# Side chains at the interface between a minibinder and HmoB

The target was the bacterial heme-degrading monooxygenase HmoB.

Target sequence: MFVVLINFPSIKAGKEAEFEEWFAWSNQQFARFNGFVGRRLLKPVGGGRYAAIVEFESEDNFRAMHGSAEHDEAGERVRPLLQGSPTPQFYEVVVE

Starting binder sequence: LRLSAAEISRKLAELEARLGTEEARAAARAFRARVARSGGKGNRQLTKEFEFFLEMLRAAMENRGEDTSAVDEQFDFLLFGR

Computed backbone of the complex, before any changes:
């Protein structure tokens, strides 16, 4: 299992609902890719920033989605909602 | 955004000159060598591989406590694609 933790920047004030709708829409696009396991949006409890956990069967599967036109479109749609750039961290599952 | 192999190679050389550790510089050199051997790949594919390389490098540097600013300048532009 290849896992990506995405740290989102602050969402523009008043755009949180649109951001959550964007995430749900983008999940529908990315779920069609081979090796997609799950993609969950995490809302901070007690303050902070959104994060996402993305799981694919392999790094190569993730790379195929990451390099796709669907991913490009998703990025273009979310940019107006964010105050900065998301930053990823990459993991392998070693214990389940 | 579509960068040619030559443009990517030039950006990697500029990046390497700004990286503060041999671990990061060696990674940039290794990817640059792969780009030089990538005949036949289209510019879109090479650009996506470059974007992903930058994301992986940044994550590794952050995990090691290294200054990521040189990569961040490339990352903001390439991650959102325009």
């Amino acid at each position: 299992m290849f896992v990506v933790l995405i740290n989102f920047p602050s969402i523009k004030a008043g755009k949180e609902a649109e951001f959550e709708e964007w995430f749900a829409w983008s999940n529908q696009q990315f779920a069609r890719f081979n090796g997609f396991v799950g993609r969950r949006l995490l809302k901070p409890v007690g303050g902070g920033r959104y994060a996402a956990i993305v799981e694919f069967e392999s790094e190569d599967n993730f790379r195929a989605m990451h390099g796709s036109a669907e991913h490009d479109e998703a990025g273009e749609r979310v940019r107006p909602l964010l105050q900065g750039s998301p930053t990823p961290q990459f993991y392998e599952v070693v214990v389940e | 955004l579509r960068l040619s192999a030559a443009e990517i190679s030039r950006k990697l050389a500029e990046l390497e000159a700004r990286l503060g550790t041999e671990e990061a510089r060696a990674a940039a050199r290794a990817f640059r060598a792969r780009v030089a051997r990538s005949g036949g790949k289209g510019n879109r594919q090479l650009t996506k591989e470059f974007e992903f390389f930058l994301e992986m490098l940044r994550a590794a540097m952050e995990n090691r406590g290294e200054d990521t600013s040189a990569v961040d300048e490339q990352f903001d532009f390439l991650l959102f694609g325009r």

All structures and outcomes here were computed predictions, untested by experiment.

## Binder helix 3 and the surface around target H66

The first mutant carried E55->R + R82->E. Binder E55, on helix 3, hydrogen-bonded to target H66 and lay against H66, P88 and F90, while the binder's loop residue R82 had no lasting contact. The edits severely compromised predicted affinity, and no reliable complex emerged. Arginine may have been too long or too positive for this site, though the pairing left the blame uncertain.

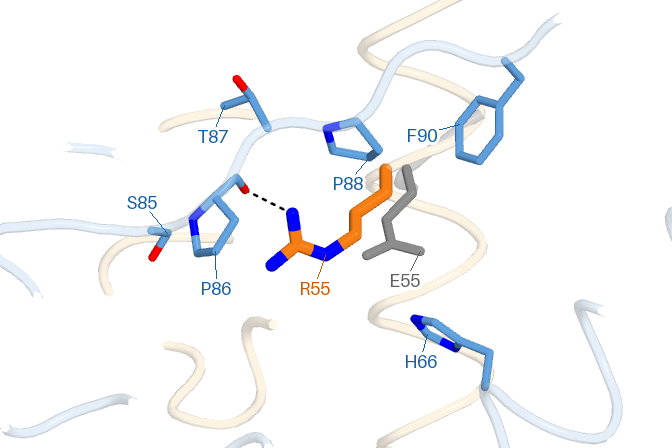
E55->R near target H66, P88 and F90, with the old side chain gray, the new one orange and target residues blue. These views use one predicted model apiece and draw its polar contacts as dashes; the text goes by what most predictions agree on, which may be fewer bonds.

In K48->L + R82->M, the same loop position changed along with binder K48, which touched target G67 and formed a salt bridge with D72. Predicted binding was judged far worse than the working design's. The binder could not be placed with confidence, plausibly because leucine cannot replace lysine's charged tip, although neither edit was isolated.

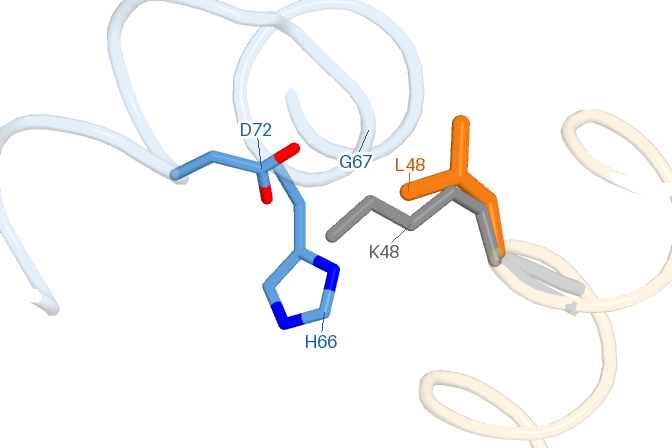
K48->L overlaid on the earlier pose, beside target H66, G67 and D72.

E55->Q + R58->M removed the charges from binder E55, the partner of target H66, and binder R58, which rested on target T87. Engagement was predicted to be greatly impaired. No dependable pose remained to show which edit mattered.

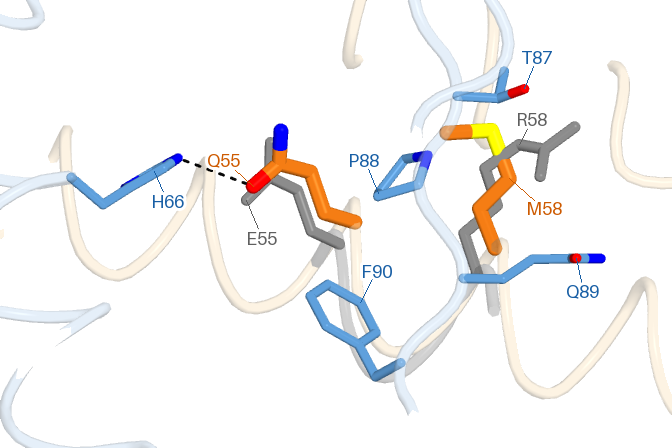
E55->Q + R58->M near target H66, T87 and P88.

## The flanks of the interface

F80->Q replaced a ring on binder helix 4 that leaned on target R79. The modelled interaction kept about the strength of the working design. Glutamine made no steady contact, suggesting that the ring contributed little in this design.

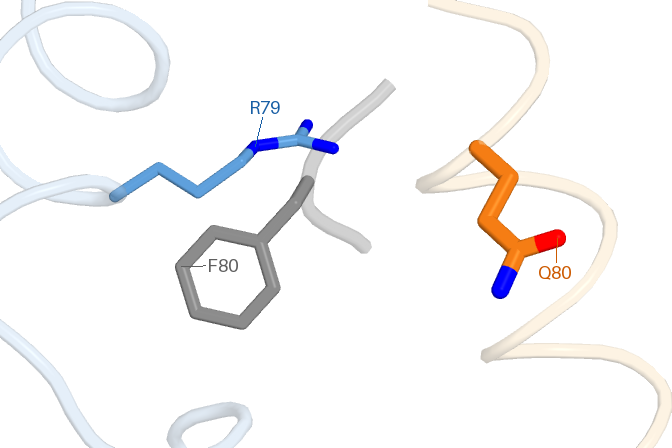
F80->Q beside target R79, with the old binder overlaid on the new pose.

A28->V enlarged a residue on binder helix 2 that had no regular target partner. Predicted binding showed essentially no change. Valine also stayed clear of the target, which probably explained the indifference.

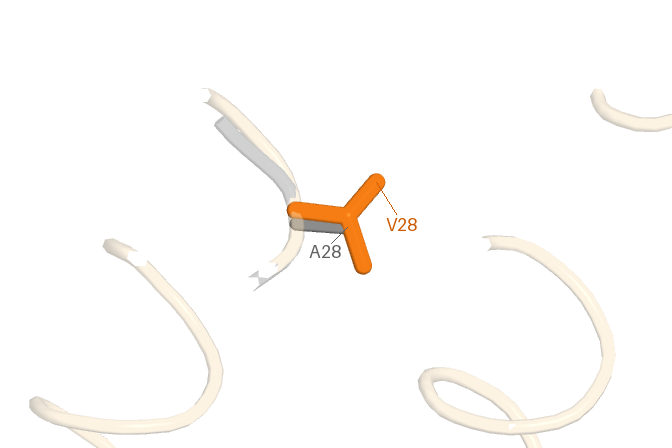
A28->V, with no target residue close enough to draw.

E62->D shortened a helix 3 side chain that hydrogen-bonded to target Q89. The prediction placed this mutant level with the working design. Aspartate kept the bond, so a shorter acid apparently reached well enough.

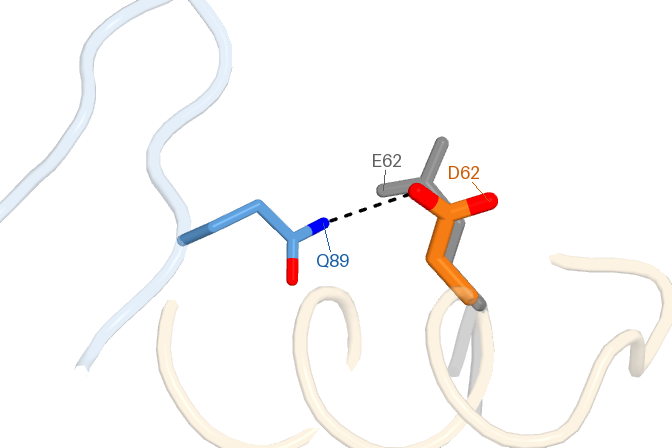
E62->D beside target Q89.

## The patch around target F90

E55->M put an uncharged, flexible chain where glutamate had bonded to target H66 and touched P88 and F90. The edit spared predicted affinity. Methionine nestled against target F62, H66, P88 and F90. Binder E51 gained contact with target H66, while binder F52 lost touch with target F90. Nonpolar packing seemed to compensate for the hydrogen bond, so lost negative charge alone could not explain the earlier results at this position.

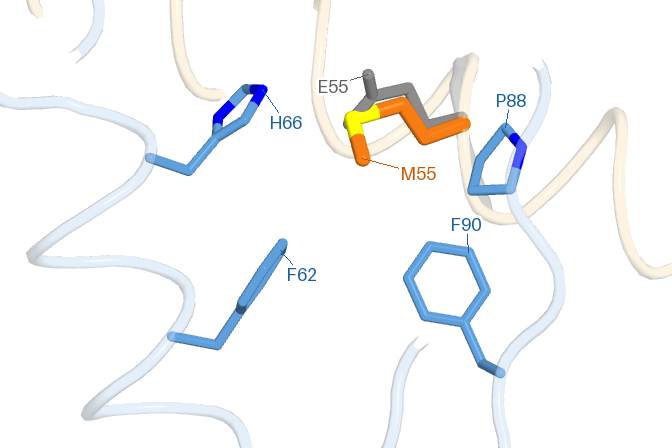
E55->M among target F62, H66, P88 and F90.

K41->A + M56->K changed a binder loop lysine with no stable contact and a helix 3 methionine lying on target F90. Computed binding was judged equivalent, and the starting sequence remained the working design. Binder K56 still touched target F90 and added a salt bridge to target E59. Its hydrocarbon stem probably stood in for methionine, while the cost of drawing charges out of water may have offset the bridge.

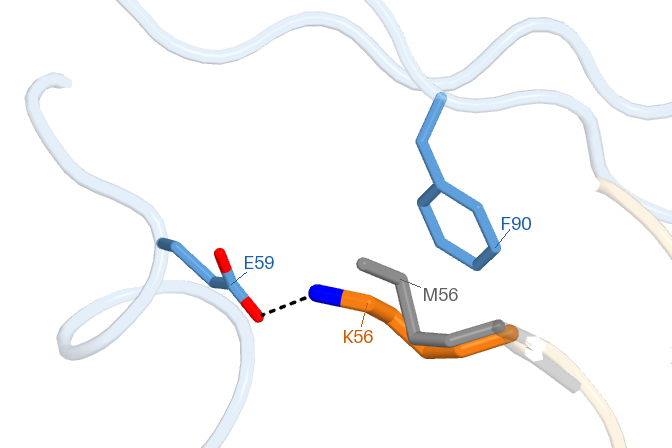
M56->K with target E59 and F90.

## The sites around target S85 and D72

L79->F introduced an aromatic ring on binder helix 4, where leucine had touched target S85. Engagement was predicted to be enhanced, and the edit entered the working design. Binder F79 spread across target R79, L82, S85 and P86 and made a backbone hydrogen bond to R79. Elsewhere, binder K48 gained packing against target H66 and hydrogen bonds to the H66 backbone and H71, while binder E55 stopped packing against H66. The larger side chain probably filled its site better and helped seat helix 3.

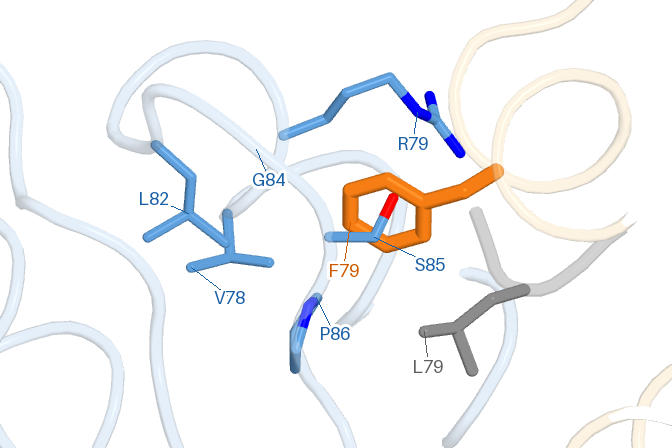
L79->F among target R79, L82, S85 and P86.

R44->M removed a helix 3 arginine that bonded to the backbone of target G67 and formed a salt bridge with D72. The modelled interaction lost strength against the working design. Methionine found no steady partner, and binder K48 traded its new contacts with target H66 and H71 for a bond to the G67 backbone. The likely cost was giving up arginine's contacts with nothing at that position to replace them.

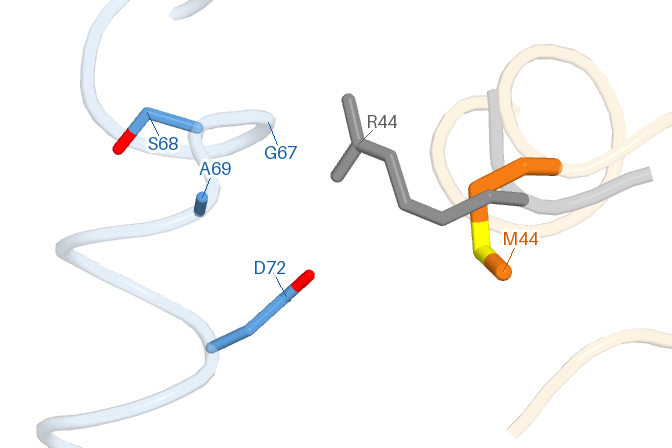
R44->M near target G67, S68, A69 and D72.

F75->L trimmed a helix 4 residue that lay against target S85. Predicted binding increased, and the edit was carried forward. Leucine only grazed S85, so the contacts did not explain the gain.

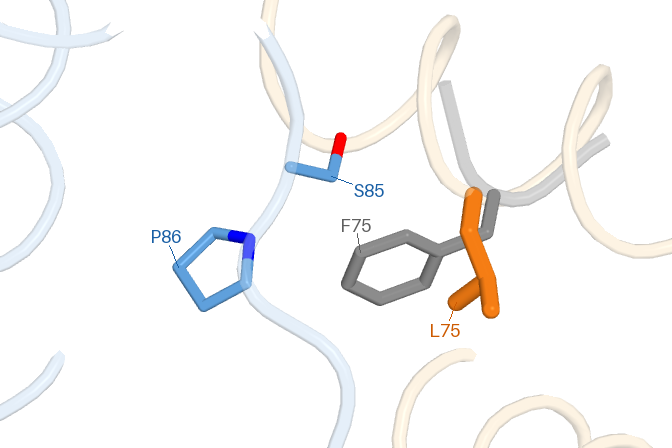
F75->L beside target S85 and P86.

F80->R placed a positive charge where the binder's ring now rested on target R79 and G84. The prediction put this mutant below the working design. The new arginine scarcely reached either residue. Since neutral glutamine had been tolerated, albeit in an earlier design, repulsion from target R79 was a plausible cause.

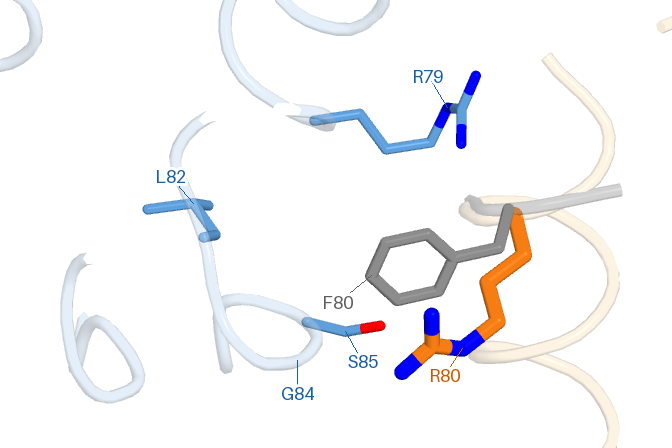
F80->R near target R79 and G84.

R44->F + F79->H changed both sites. Binder R44 had bonded to target G67 and D72, and binder F79 had covered target R79, L82, S85 and P86. The pair boosted predicted affinity, and both edits joined the working design.

Binder F44 lay across target S68, A69 and D72, while binder H79 touched target R79 and hydrogen-bonded to S85. Binder E51 also gained a salt bridge to target R79, and binder A59 a backbone hydrogen bond to target Q89. Phenylalanine may have supplied the packing that methionine had not, and histidine offered a ring with polar atoms for a partly polar site. Neither edit could be credited alone.

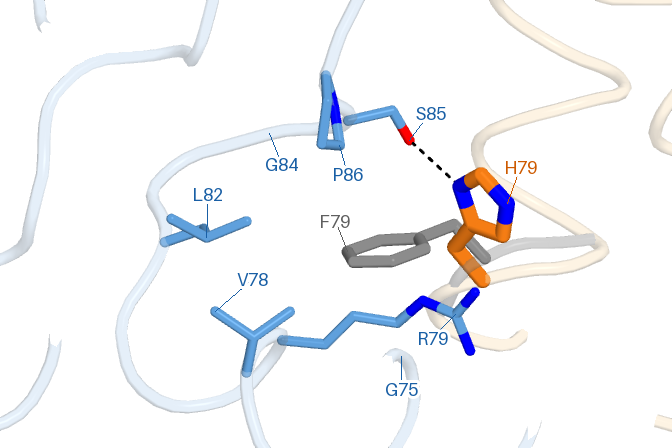
F79->H among target R79, L82, S85 and P86.

F44->P + F80->K replaced two binder rings, the first on target S68, A69 and D72, the second on target R79 and G84. Predicted binding was judged far worse. Neither new residue held a contact, the binder shifted, and its K48 lost hydrogen bonds to target H66 and H71 and packing against D72. Proline may have distorted helix 3, and lysine may have been repelled by target R79, but the effects were not separated.

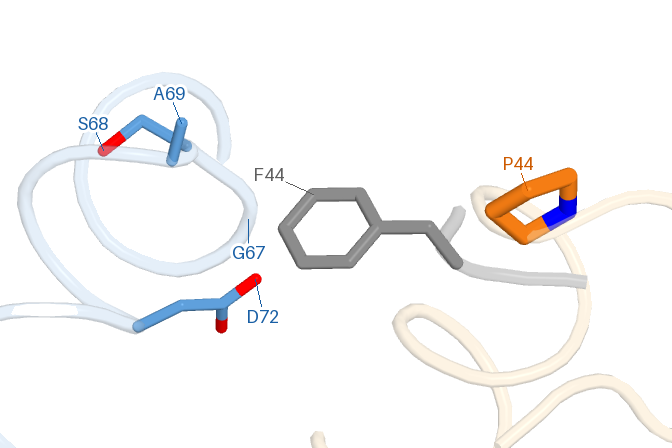
F44->P near target S68, A69 and D72.

## The contact face of binder helix 3

F52->V + N63->I altered binder F52, which sat against target F62, R63, H66 and F90, and binder N63, which hydrogen-bonded to target Q89. With these edits, engagement was expected to be severely impaired. No trustworthy pose was found. Valine was probably too small to fill the aromatic site, though isoleucine's inability to form a side-chain hydrogen bond could also have mattered.

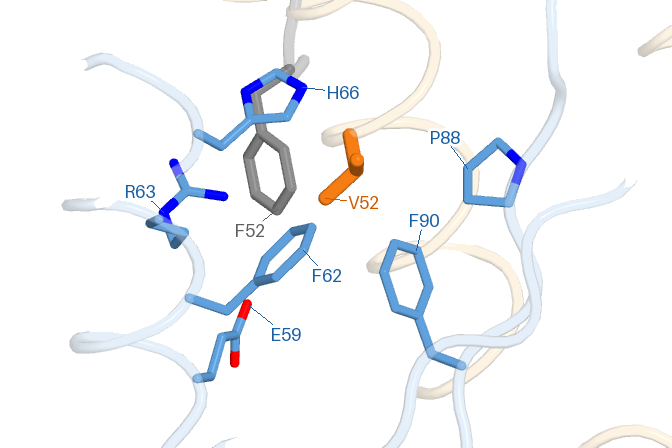
F52->V among target F62, R63, H66 and F90.

K48->A cut back the binder lysine that hydrogen-bonded to the target's H66 backbone and H71, touched G67 and paired with D72. The modelled interaction lost much of its strength, and the binder had no convincing placement. This single edit pointed to a need for lysine's reach and charged tip, consistent with the earlier leucine mutant.

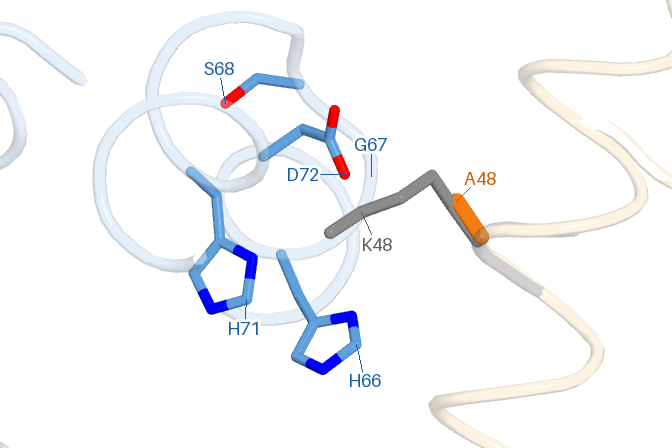
K48->A overlaid on the earlier pose, near target H66, G67, H71 and D72.

E62->S put a small hydroxyl side chain where the binder's glutamate bonded to target Q89. Predicted binding was about unchanged, and the edit was not kept. Serine only brushed Q89, and binder A59 lost its backbone bond to that residue, suggesting that both bonds were dispensable.

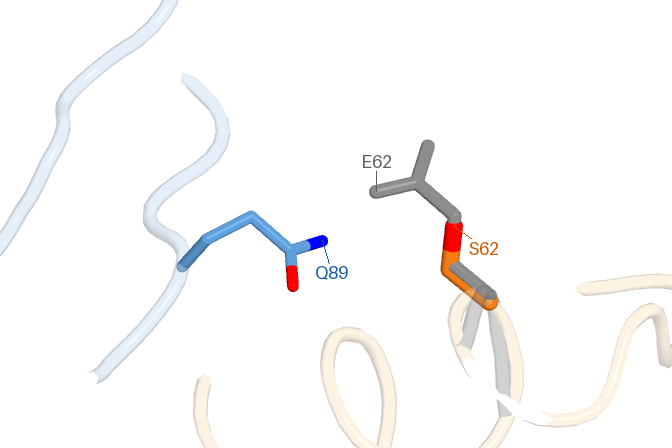
E62->S beside target Q89.

## The interface as a whole

The best design carried R44->F + F75->L + L79->H. It ranked far above the start in predicted binding, and its interface was modelled with confidence.

Final binder sequence: LRLSAAEISRKLAELEARLGTEEARAAARAFRARVARSGGKGNFQLTKEFEFFLEMLRAAMENRGEDTSAVDEQLDFLHFGR

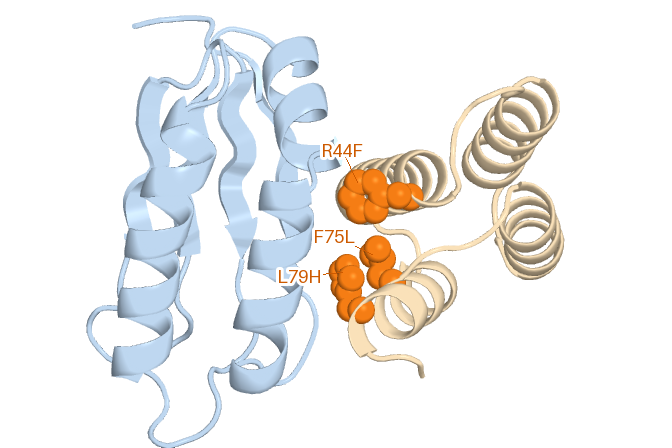
The final complex, with the target pale blue, the binder pale orange and side chains that differ from the start as orange spheres.

The predictions favored an interface carried by binder helix 3. The clearest requirement was lysine at position 48, reaching target H66, H71 and D72. A large aromatic residue at 52 also appeared important, though it was changed only in a pair. Position 44 seemed to need a side chain that met the target near D72, through either arginine's polar bonds or phenylalanine's packing. Position 55 accepted glutamate or methionine, 56 accepted methionine or lysine, and 62 tolerated shorter polar residues.

On binder helix 4, the predictions favored a ring at 79, either phenylalanine or, together with F44, histidine, and they preferred leucine to phenylalanine at 75. They argued against a positive charge at binder position 80 beside target R79, methionine at 44, and removal of K48. On the less certain evidence of paired edits, they also disfavored proline at 44, valine at 52, and arginine or glutamine at 55.